# Side-chain swaps in a nanobody against RsfS

The target is the ribosomal silencing factor RsfS from Spirochaetaceae: MENVVINDVLTLAKEIEGLKGSNTLALNLMEHCSWTSYFIITTCSSNAHLKGVVNEIRGKIHSMGYSIKQNRKNTGDSNWVLLDCGDFIIHLMNDELREYYNLEELWKDSEVVYSSSSNVS

The starting binder is a nanobody, numbered sequentially along its chain: EVQLQASGGGLVQPGGSLRLSCAASGIIGSIDMYSWYRQAPGKQREVVATIILDYITFYQDSVEGRFTISRDMAKNTVYLQMNSLKPEDTAVYFCNAAVSDDGFHRYWGQGTQVTVSS

Modelled complex:
């Protein structure tokens, strides 16, 4: 059993909170998904904020030894950025899209391993 | 302008298989997420399976291991392969596409009836 991935997920969730991502949530998907183990979902206040957070955490992700798989949602100006790191996936959205796509409802039965709204001062 | 056409439903015995298809036309931008929903009589519509991009998949617990969602990028078509069907899978099945362009748009196909009974 490897606990390294969950520690990295928690570190990244806290980093995102430090960059002012809001309502940050990390879910354990191992009972619901065969190809990735965790989701991190966060809300950014603008496309510029989202782009800034993405730029900062890319460096952190690479320093942790993960590669980000290329996809059409991992670069550019977008209301939804998806960073696929293999063992976990990070979703960054504005509030409107987060409510609209409601990804956390899909995995509502998953274990919550991080939730910023309950633990932030 | 985006239109979804769902097909492949029918009557099948318990333990049987069906493959649902949903073809998308009129695409502007990219389809980021397809979902299959189902609605049994008197029940709320519920998500059954979702595919994000081309490979990130979700399955409702009751269908995991029996249903497989996939898509054909060239045909803009999403599939739901349903194996080991049970009477409780009886419902109208709907496809949904989430498209990212100048904003966000969600499109629904017409439902296709799946009935599992002996």
């Amino acid at each position: 059993m490897e606990n390294v991935v969950i520690n990295d997920v928690l570190t990244l969730a806290k980093e995102i909170e430090g960059l002012k991502g809001s309502n940050t949530l990390a879910l354990n998907l191992m009972e619901h998904c065969s190809w990735t183990s965790y989701f991190i979902i966060t809300t950014c206040s603008s496309n510029a904020h989202l782009k800034g957070v993405v730029n900062e955490i890319r460096g952190k992700i690479h320093s942790m030894g993960y590669s980000i798989k290329q996809n059409r949602k991992n670069t550019g100006d977008s209301n939804w950025v998806l960073l696929d790191c293999g063992d976990f996936i990070i979703h960054l959205m504005n509030d409107e899209l987060r409510e609209y796509y409601n990804l956390e409802e899909l995995w509502k039965d998953s274990e919550v391993v991080y939730s910023s709204s309950s633990n932030v001062s | 302008e985006v239109q979804l056409q769902a097909s492949g439903g029918g009557l099948v015995q318990p333990g049987g298989s069906l493959r649902l298809s949903c073809a998308a036309s009129g695409i502007i931008g990219s389809i980021d997420m397809y979902s299959w929903y189902r609605q049994a009589p008197g029940k709320q519509r519920e998500v059954v399976a979702t595919i994000i991009l081309d490979y990130i998949t979700f399955y409702q617990d009751s269908v995991e291991g029996r249903f497989t969602i996939s898509r054909d990028m060239a045909k803009n078509t999403v599939y739901l392969q349903m194996n080991s069907l049970k009477p409780e899978d009886t419902a109208v099945y709907f496809c949904n596409a989430a498209v990212s362009d100048d904003g966000f748009h969600r499109y629904w196909g017409q439902g296709t009836q799946v009935t599992v009974s002996s």

The target's site includes a nonpolar patch (Trp35, Phe39, Trp80, Leu82, Ile89), a helical stretch (Tyr100, Tyr101, Leu103, Leu106) followed by Trp107, and a basic loop (Arg72, Lys73). Initially, the binder's CDR2 covers much of the patch, CDR3 lies along the helical stretch, and Asp32 in CDR1 pairs with the basic loop.

All structures and outcomes here come from computational predictions of the interface, not from measurements. Each variant is compared with the reference, the best design so far.

## I56S

What happens when the binder's Ile56, in CDR2, becomes serine? Predicted affinity falls. Isoleucine nestles against the target's Trp35, Leu82 and Ile89, and a small polar side chain probably leaves that patch poorly covered. The variant cannot be placed reliably, so its contacts are unknown.

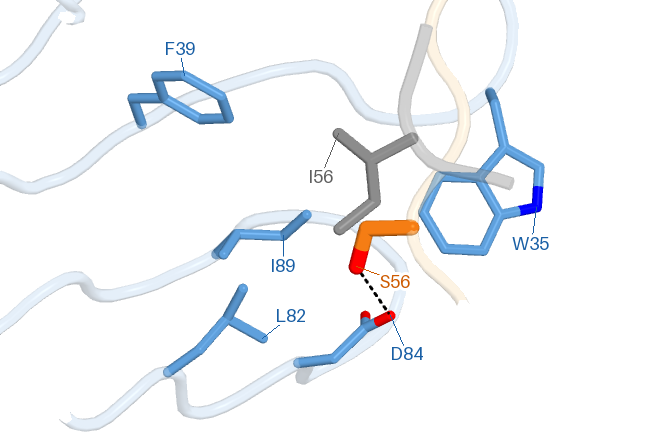
I56S beside target Trp35, Leu82 and Ile89, with the old side chain gray, the new one orange and target residues blue. The close-ups each come from a single predicted structure, whose polar contacts are dashed; the description keeps to bonds found in a majority of the models.

## F58L

How does leucine compare with phenylalanine at CDR2 position 58? It brings a predicted gain, and F58L enters the reference. Phenylalanine rests on the target's Leu106 and Trp107, whereas leucine keeps Trp107 and meets His32, Cys33 and Phe39. The smaller, branched side chain may let the surfaces settle together, since binder Thr50 now hydrogen-bonds to Trp107 and framework Tyr37 reaches Leu106.

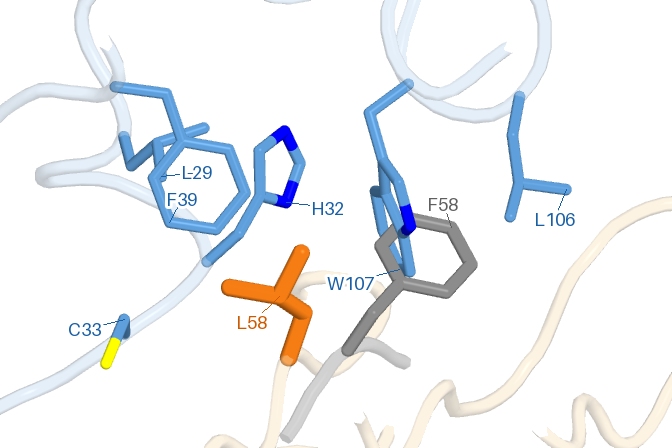
F58L among target His32, Cys33, Phe39, Leu106 and Trp107.

## A98K

What does lysine do in place of CDR3's Ala98? Predicted affinity rises, so the reference now carries F58L/A98K. Both residues touch the target's Tyr100 and Tyr101, but lysine's long chain and positive tip may suit aromatic rings better. Meanwhile, binder Asp32 trades its salt bridges for contacts with target Thr75 and Gly76.

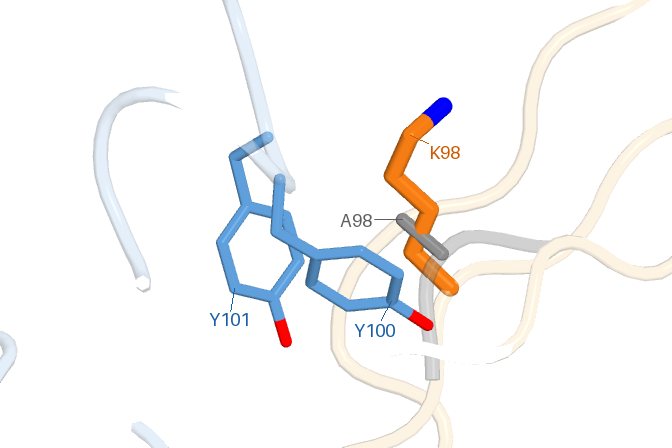
A98K beside target Tyr100 and Tyr101.

## V99L

Does it matter whether CDR3 position 99 is valine or leucine? Predicted affinity is essentially unchanged, and valine stays. Either residue hydrogen-bonds to the target's Tyr100 through its backbone, which probably makes the extra carbon unimportant.

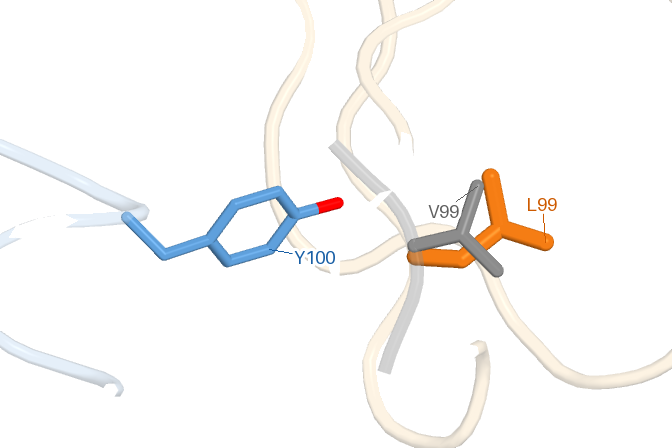
V99L near target Tyr100.

## K98E

What if the charge at binder position 98 is reversed? The result is a large predicted loss. Glutamate still lies against the target's Tyr100 and Tyr101, so contact alone cannot explain it. The electron-rich faces of those rings plausibly prefer a cation to a carboxylate.

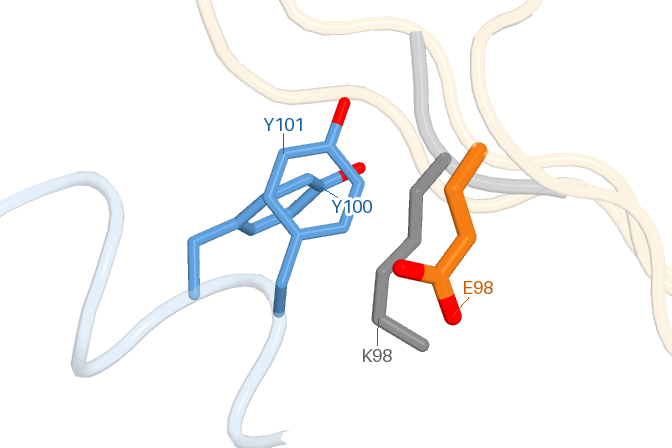
K98E beside target Tyr100 and Tyr101.

## I52F/Y55D

Can CDR2 take phenylalanine at 52 together with aspartate at 55? Predicted affinity drops sharply, and no dependable binding arrangement emerges. In the reference, Ile52 sits among the target's Phe39, Trp80 and Leu103, while Tyr55 touches Trp35 and hydrogen-bonds to Asp84. Crowding by phenylalanine or repulsion between the aspartates could each be responsible.

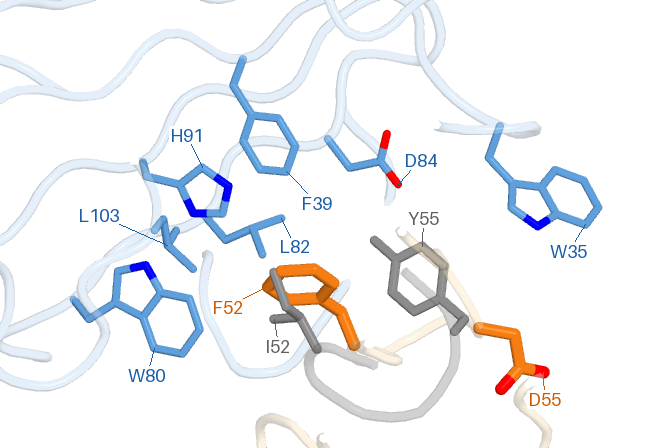
I52F/Y55D with target Trp35, Phe39, Trp80, Asp84 and Leu103.

## L53F

How does an aromatic ring fare at CDR2 position 53? It gives a predicted loss. Leucine lies against the target's Asn74 and Thr75, whereas phenylalanine meets Lys73, Trp80 and Leu82. Those partners look suitable, but binder Asp32 and Ser100 both leave target Gly76, suggesting that the ring disturbs its surroundings.

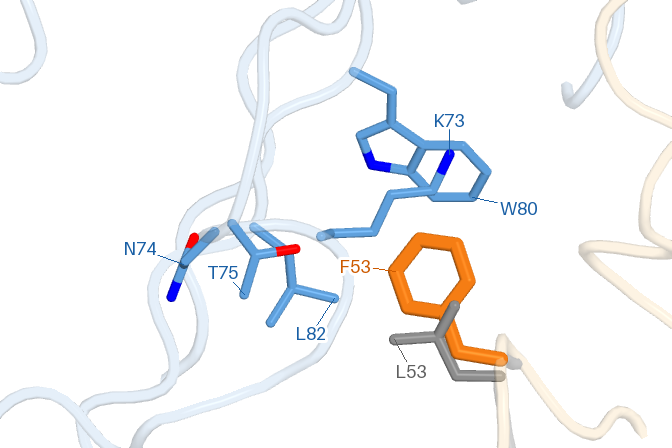
L53F among target Lys73, Asn74, Thr75, Trp80 and Leu82.

## Y55W/L58H

What about tryptophan at 55 with histidine at 58, both in CDR2? Predicted affinity declines. Tryptophan keeps the target's Trp35 but lacks tyrosine's hydrogen bond to Asp84. Histidine hydrogen-bonds to the backbone of target Leu106, yet gives up leucine's contacts with His32, Cys33 and Phe39. Either swap could carry the cost.

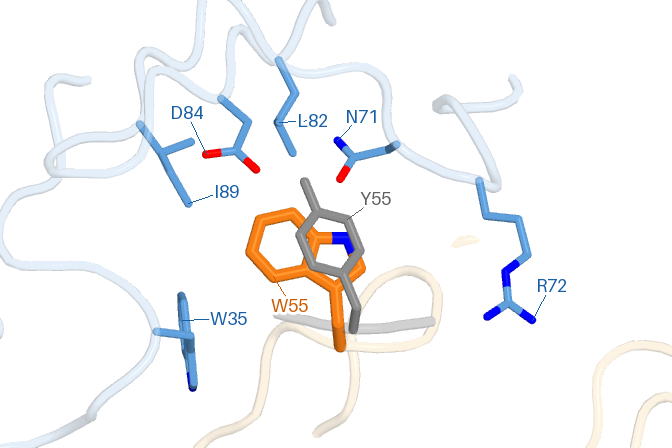
Y55W, one of the paired swaps, near target Trp35, Asp84 and Ile89.

## L53A/K98N

What follows from shortening both Leu53 and Lys98 in the binder? Together they produce a predicted loss. Alanine only grazes the target's Lys73, Asn74 and Leu82, while asparagine stays against Tyr100 and Tyr101 without a positive charge. Reduced surface and lost charge may both contribute.

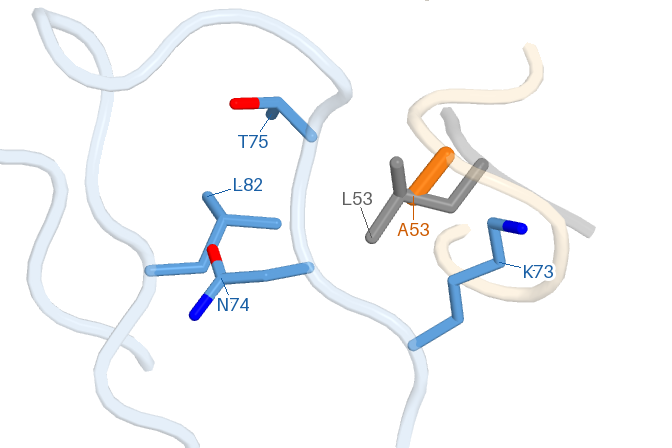
L53A, one of the paired swaps, near target Lys73, Asn74 and Leu82.

## L53A/I56M

And if alanine at 53 comes with methionine at 56? The predicted loss is large. Alanine hardly reaches the target, though methionine retains isoleucine's partners, Trp35, Phe39, Leu82 and Ile89. Elsewhere, binder Ile52 leaves Phe39 and Thr50 loses its hydrogen bond to Trp107. CDR2 seems to sit less well, but neither swap is isolated.

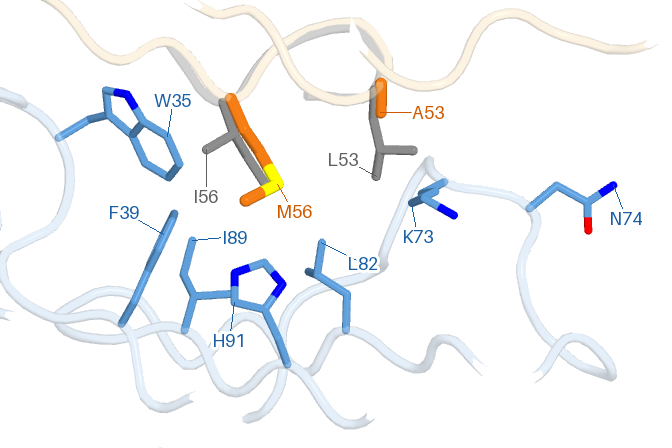
L53A/I56M with target Trp35, Phe39, Lys73, Leu82 and Ile89.

## D54A

What is the effect of trimming CDR2's Asp54 to alanine? Predicted affinity goes down. Aspartate touches the target's Lys73, whereas alanine finds no lasting partner. A negative charge probably helps beside this basic loop.

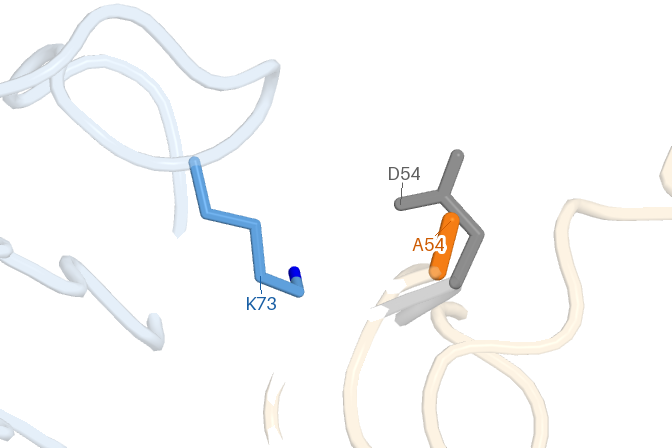
D54A near target Lys73.

## S35L

How does leucine do in place of CDR1's Ser35? The prediction is about level, so serine remains. Leucine turns a glancing contact with the target's Leu106 into a fuller one, but binder Thr50 loses its hydrogen bond to Trp107. These and other shifts may cancel.

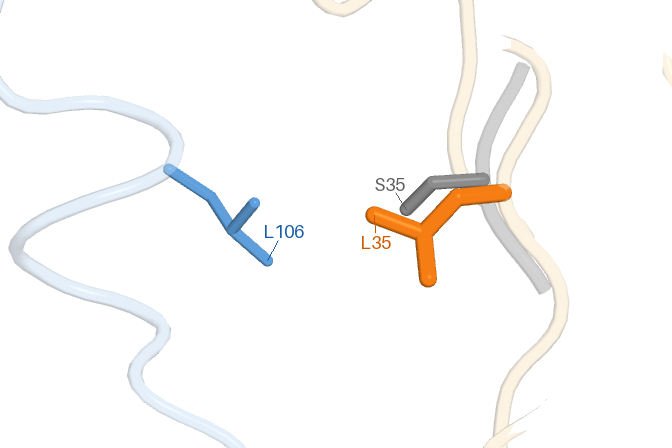
S35L beside target Leu106.

## D54E/R106A

What happens with glutamate at CDR2 position 54 and alanine at CDR3 position 106? Predicted affinity rises, and both swaps join the reference. Where aspartate touches the target's Lys73, the longer glutamate forms a salt bridge with Arg72, as binder Asp32 again does. Alanine gives up arginine's hydrogen bond to the backbone of target Glu99 and just brushes Tyr100. The added salt bridges offer an explanation, but the credit belongs to the pair.

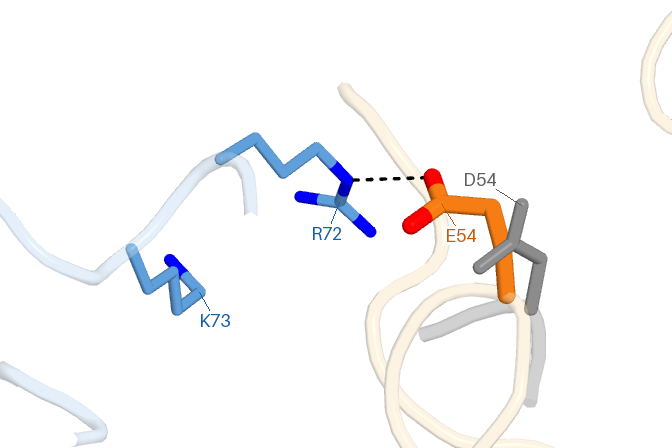
D54E, one of the paired swaps, beside target Arg72 and Lys73.

## L58M

Can methionine stand in for the binder's Leu58? The swap yields a predicted loss. Methionine keeps the target's Phe39 and Trp107 but exchanges Cys33 for Leu29. The contacts of binder Tyr37 with Leu106 and the Thr50 hydrogen bond to Trp107 disappear, suggesting that leucine's shape matters beyond its hydrophobicity.

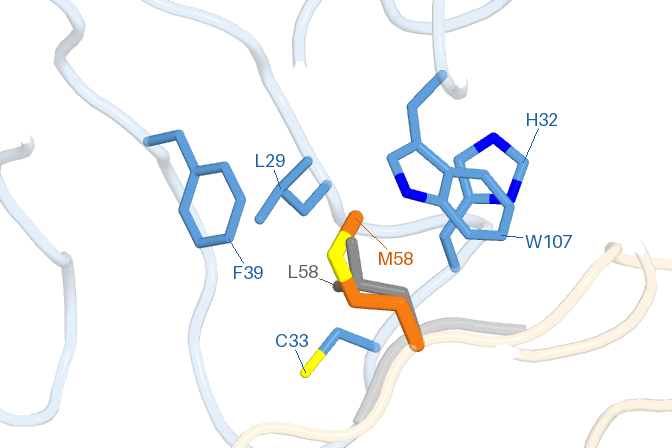
L58M among target Leu29, Cys33, Phe39 and Trp107.

## D32N/I52S

How do asparagine at CDR1 position 32 and serine at CDR2 position 52 fare together? Predicted affinity falls steeply, and the variant's placement is uncertain. Asparagine lacks the charge for Asp32's salt bridges with the target's Arg72 and Lys73. Serine lacks the nonpolar bulk that Ile52 sets against Phe39, Trp80 and Leu103. Either deficit might suffice.

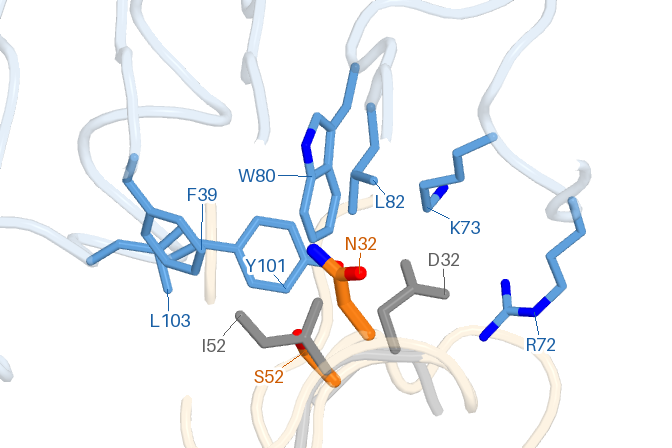
D32N/I52S laid onto the earlier design's pose, with target Phe39, Arg72, Lys73, Trp80 and Leu103.

## L53F with Glu54 alongside

Does phenylalanine at binder position 53 behave differently in the current reference? It again brings a predicted loss. Leucine now touches the target's Asn71, Lys73 and Leu82, and phenylalanine exchanges Asn71 for Trp80. Binder Ile31 and Asp32 lose their bonds to Arg72, so the ring once more seems to unsettle its neighbors.

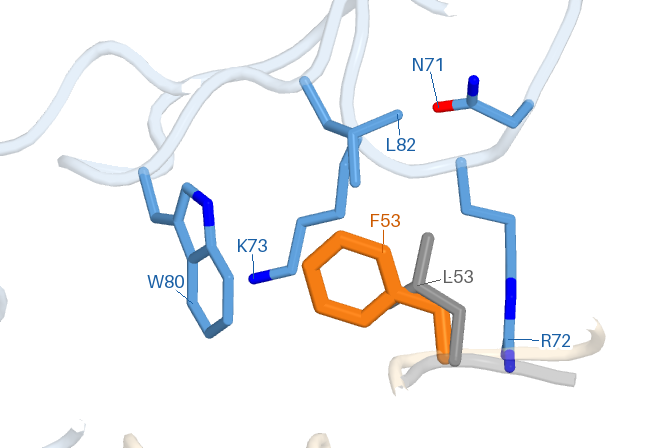
L53F among target Asn71, Arg72, Lys73, Trp80 and Leu82.

## A106W

What does tryptophan do at CDR3 position 106? Predicted affinity decreases. It covers the target's Tyr100 more fully than alanine does, while binder Ile31 loses its backbone hydrogen bond to Arg72. The contacts do not clearly explain the result.

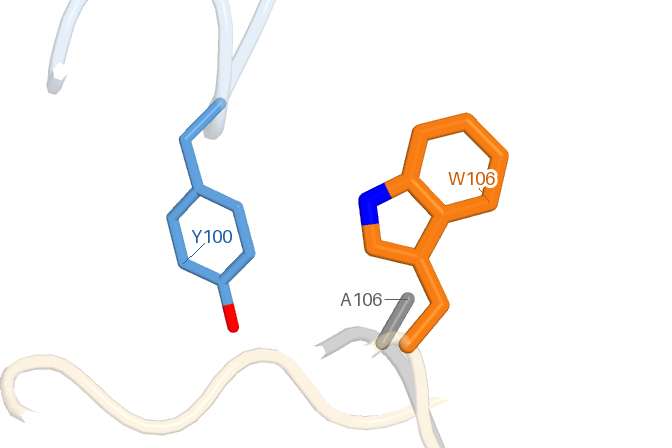
A106W beside target Tyr100.

## S100E

What changes when CDR3's Ser100 becomes glutamate? Predicted affinity holds roughly steady, and serine is kept. Serine scarcely meets the target's Tyr101, whereas glutamate hydrogen-bonds to it and touches Leu97. However, binder Asp32 loses its own hydrogen bond to Tyr101, so this may be an even trade.

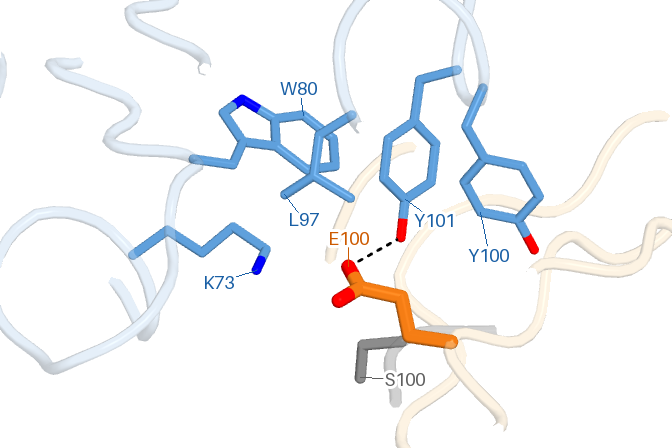
S100E near target Leu97 and Tyr101.

## What RsfS wants from a binder

The best design carries D54E/F58L/A98K/R106A, with a confidently modelled interface and a large predicted gain over the start: EVQLQASGGGLVQPGGSLRLSCAASGIIGSIDMYSWYRQAPGKQREVVATIILEYITLYQDSVEGRFTISRDMAKNTVYLQMNSLKPEDTAVYFCNAKVSDDGFHAYWGQGTQVTVSS

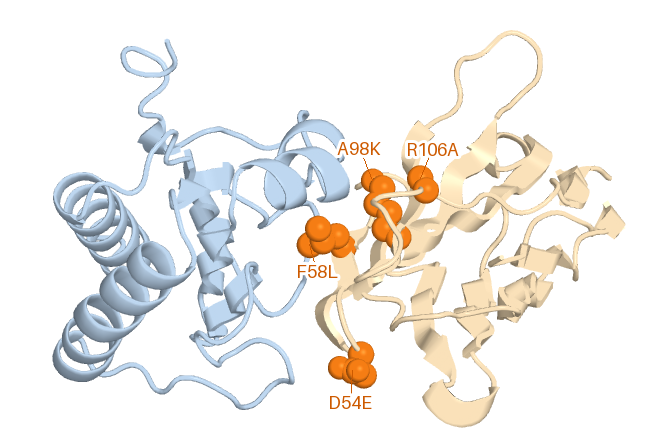
The final complex, with the target pale blue, the binder pale orange and the side chains changed by D54E/F58L/A98K/R106A as orange spheres.

The predictions favor branched, nonpolar side chains in CDR2. Binder Ile52 and Ile56 cover the target's patch around Phe39, Leu58 fits between Phe39 and Trp107, and Leu53 lies by the basic loop. Binder Tyr55 adds a hydrogen bond to target Asp84.

Around this core, they favor acidic residues at binder positions 32 and 54, facing the target's basic loop, and lysine at 98, against target Tyr100 and Tyr101. Binder positions 35, 99 and 100 tolerate the swaps tried, without predicted benefit.

The predictions argue against serine at binder position 56, phenylalanine at 53, phenylalanine or methionine at 58, alanine at 54, tryptophan at 106 and especially glutamate at 98. Paired swaps also counsel caution at 32, 52 and 55. Extra contact alone does not ensure a predicted gain, because a new side chain can cost its neighbors their own interactions.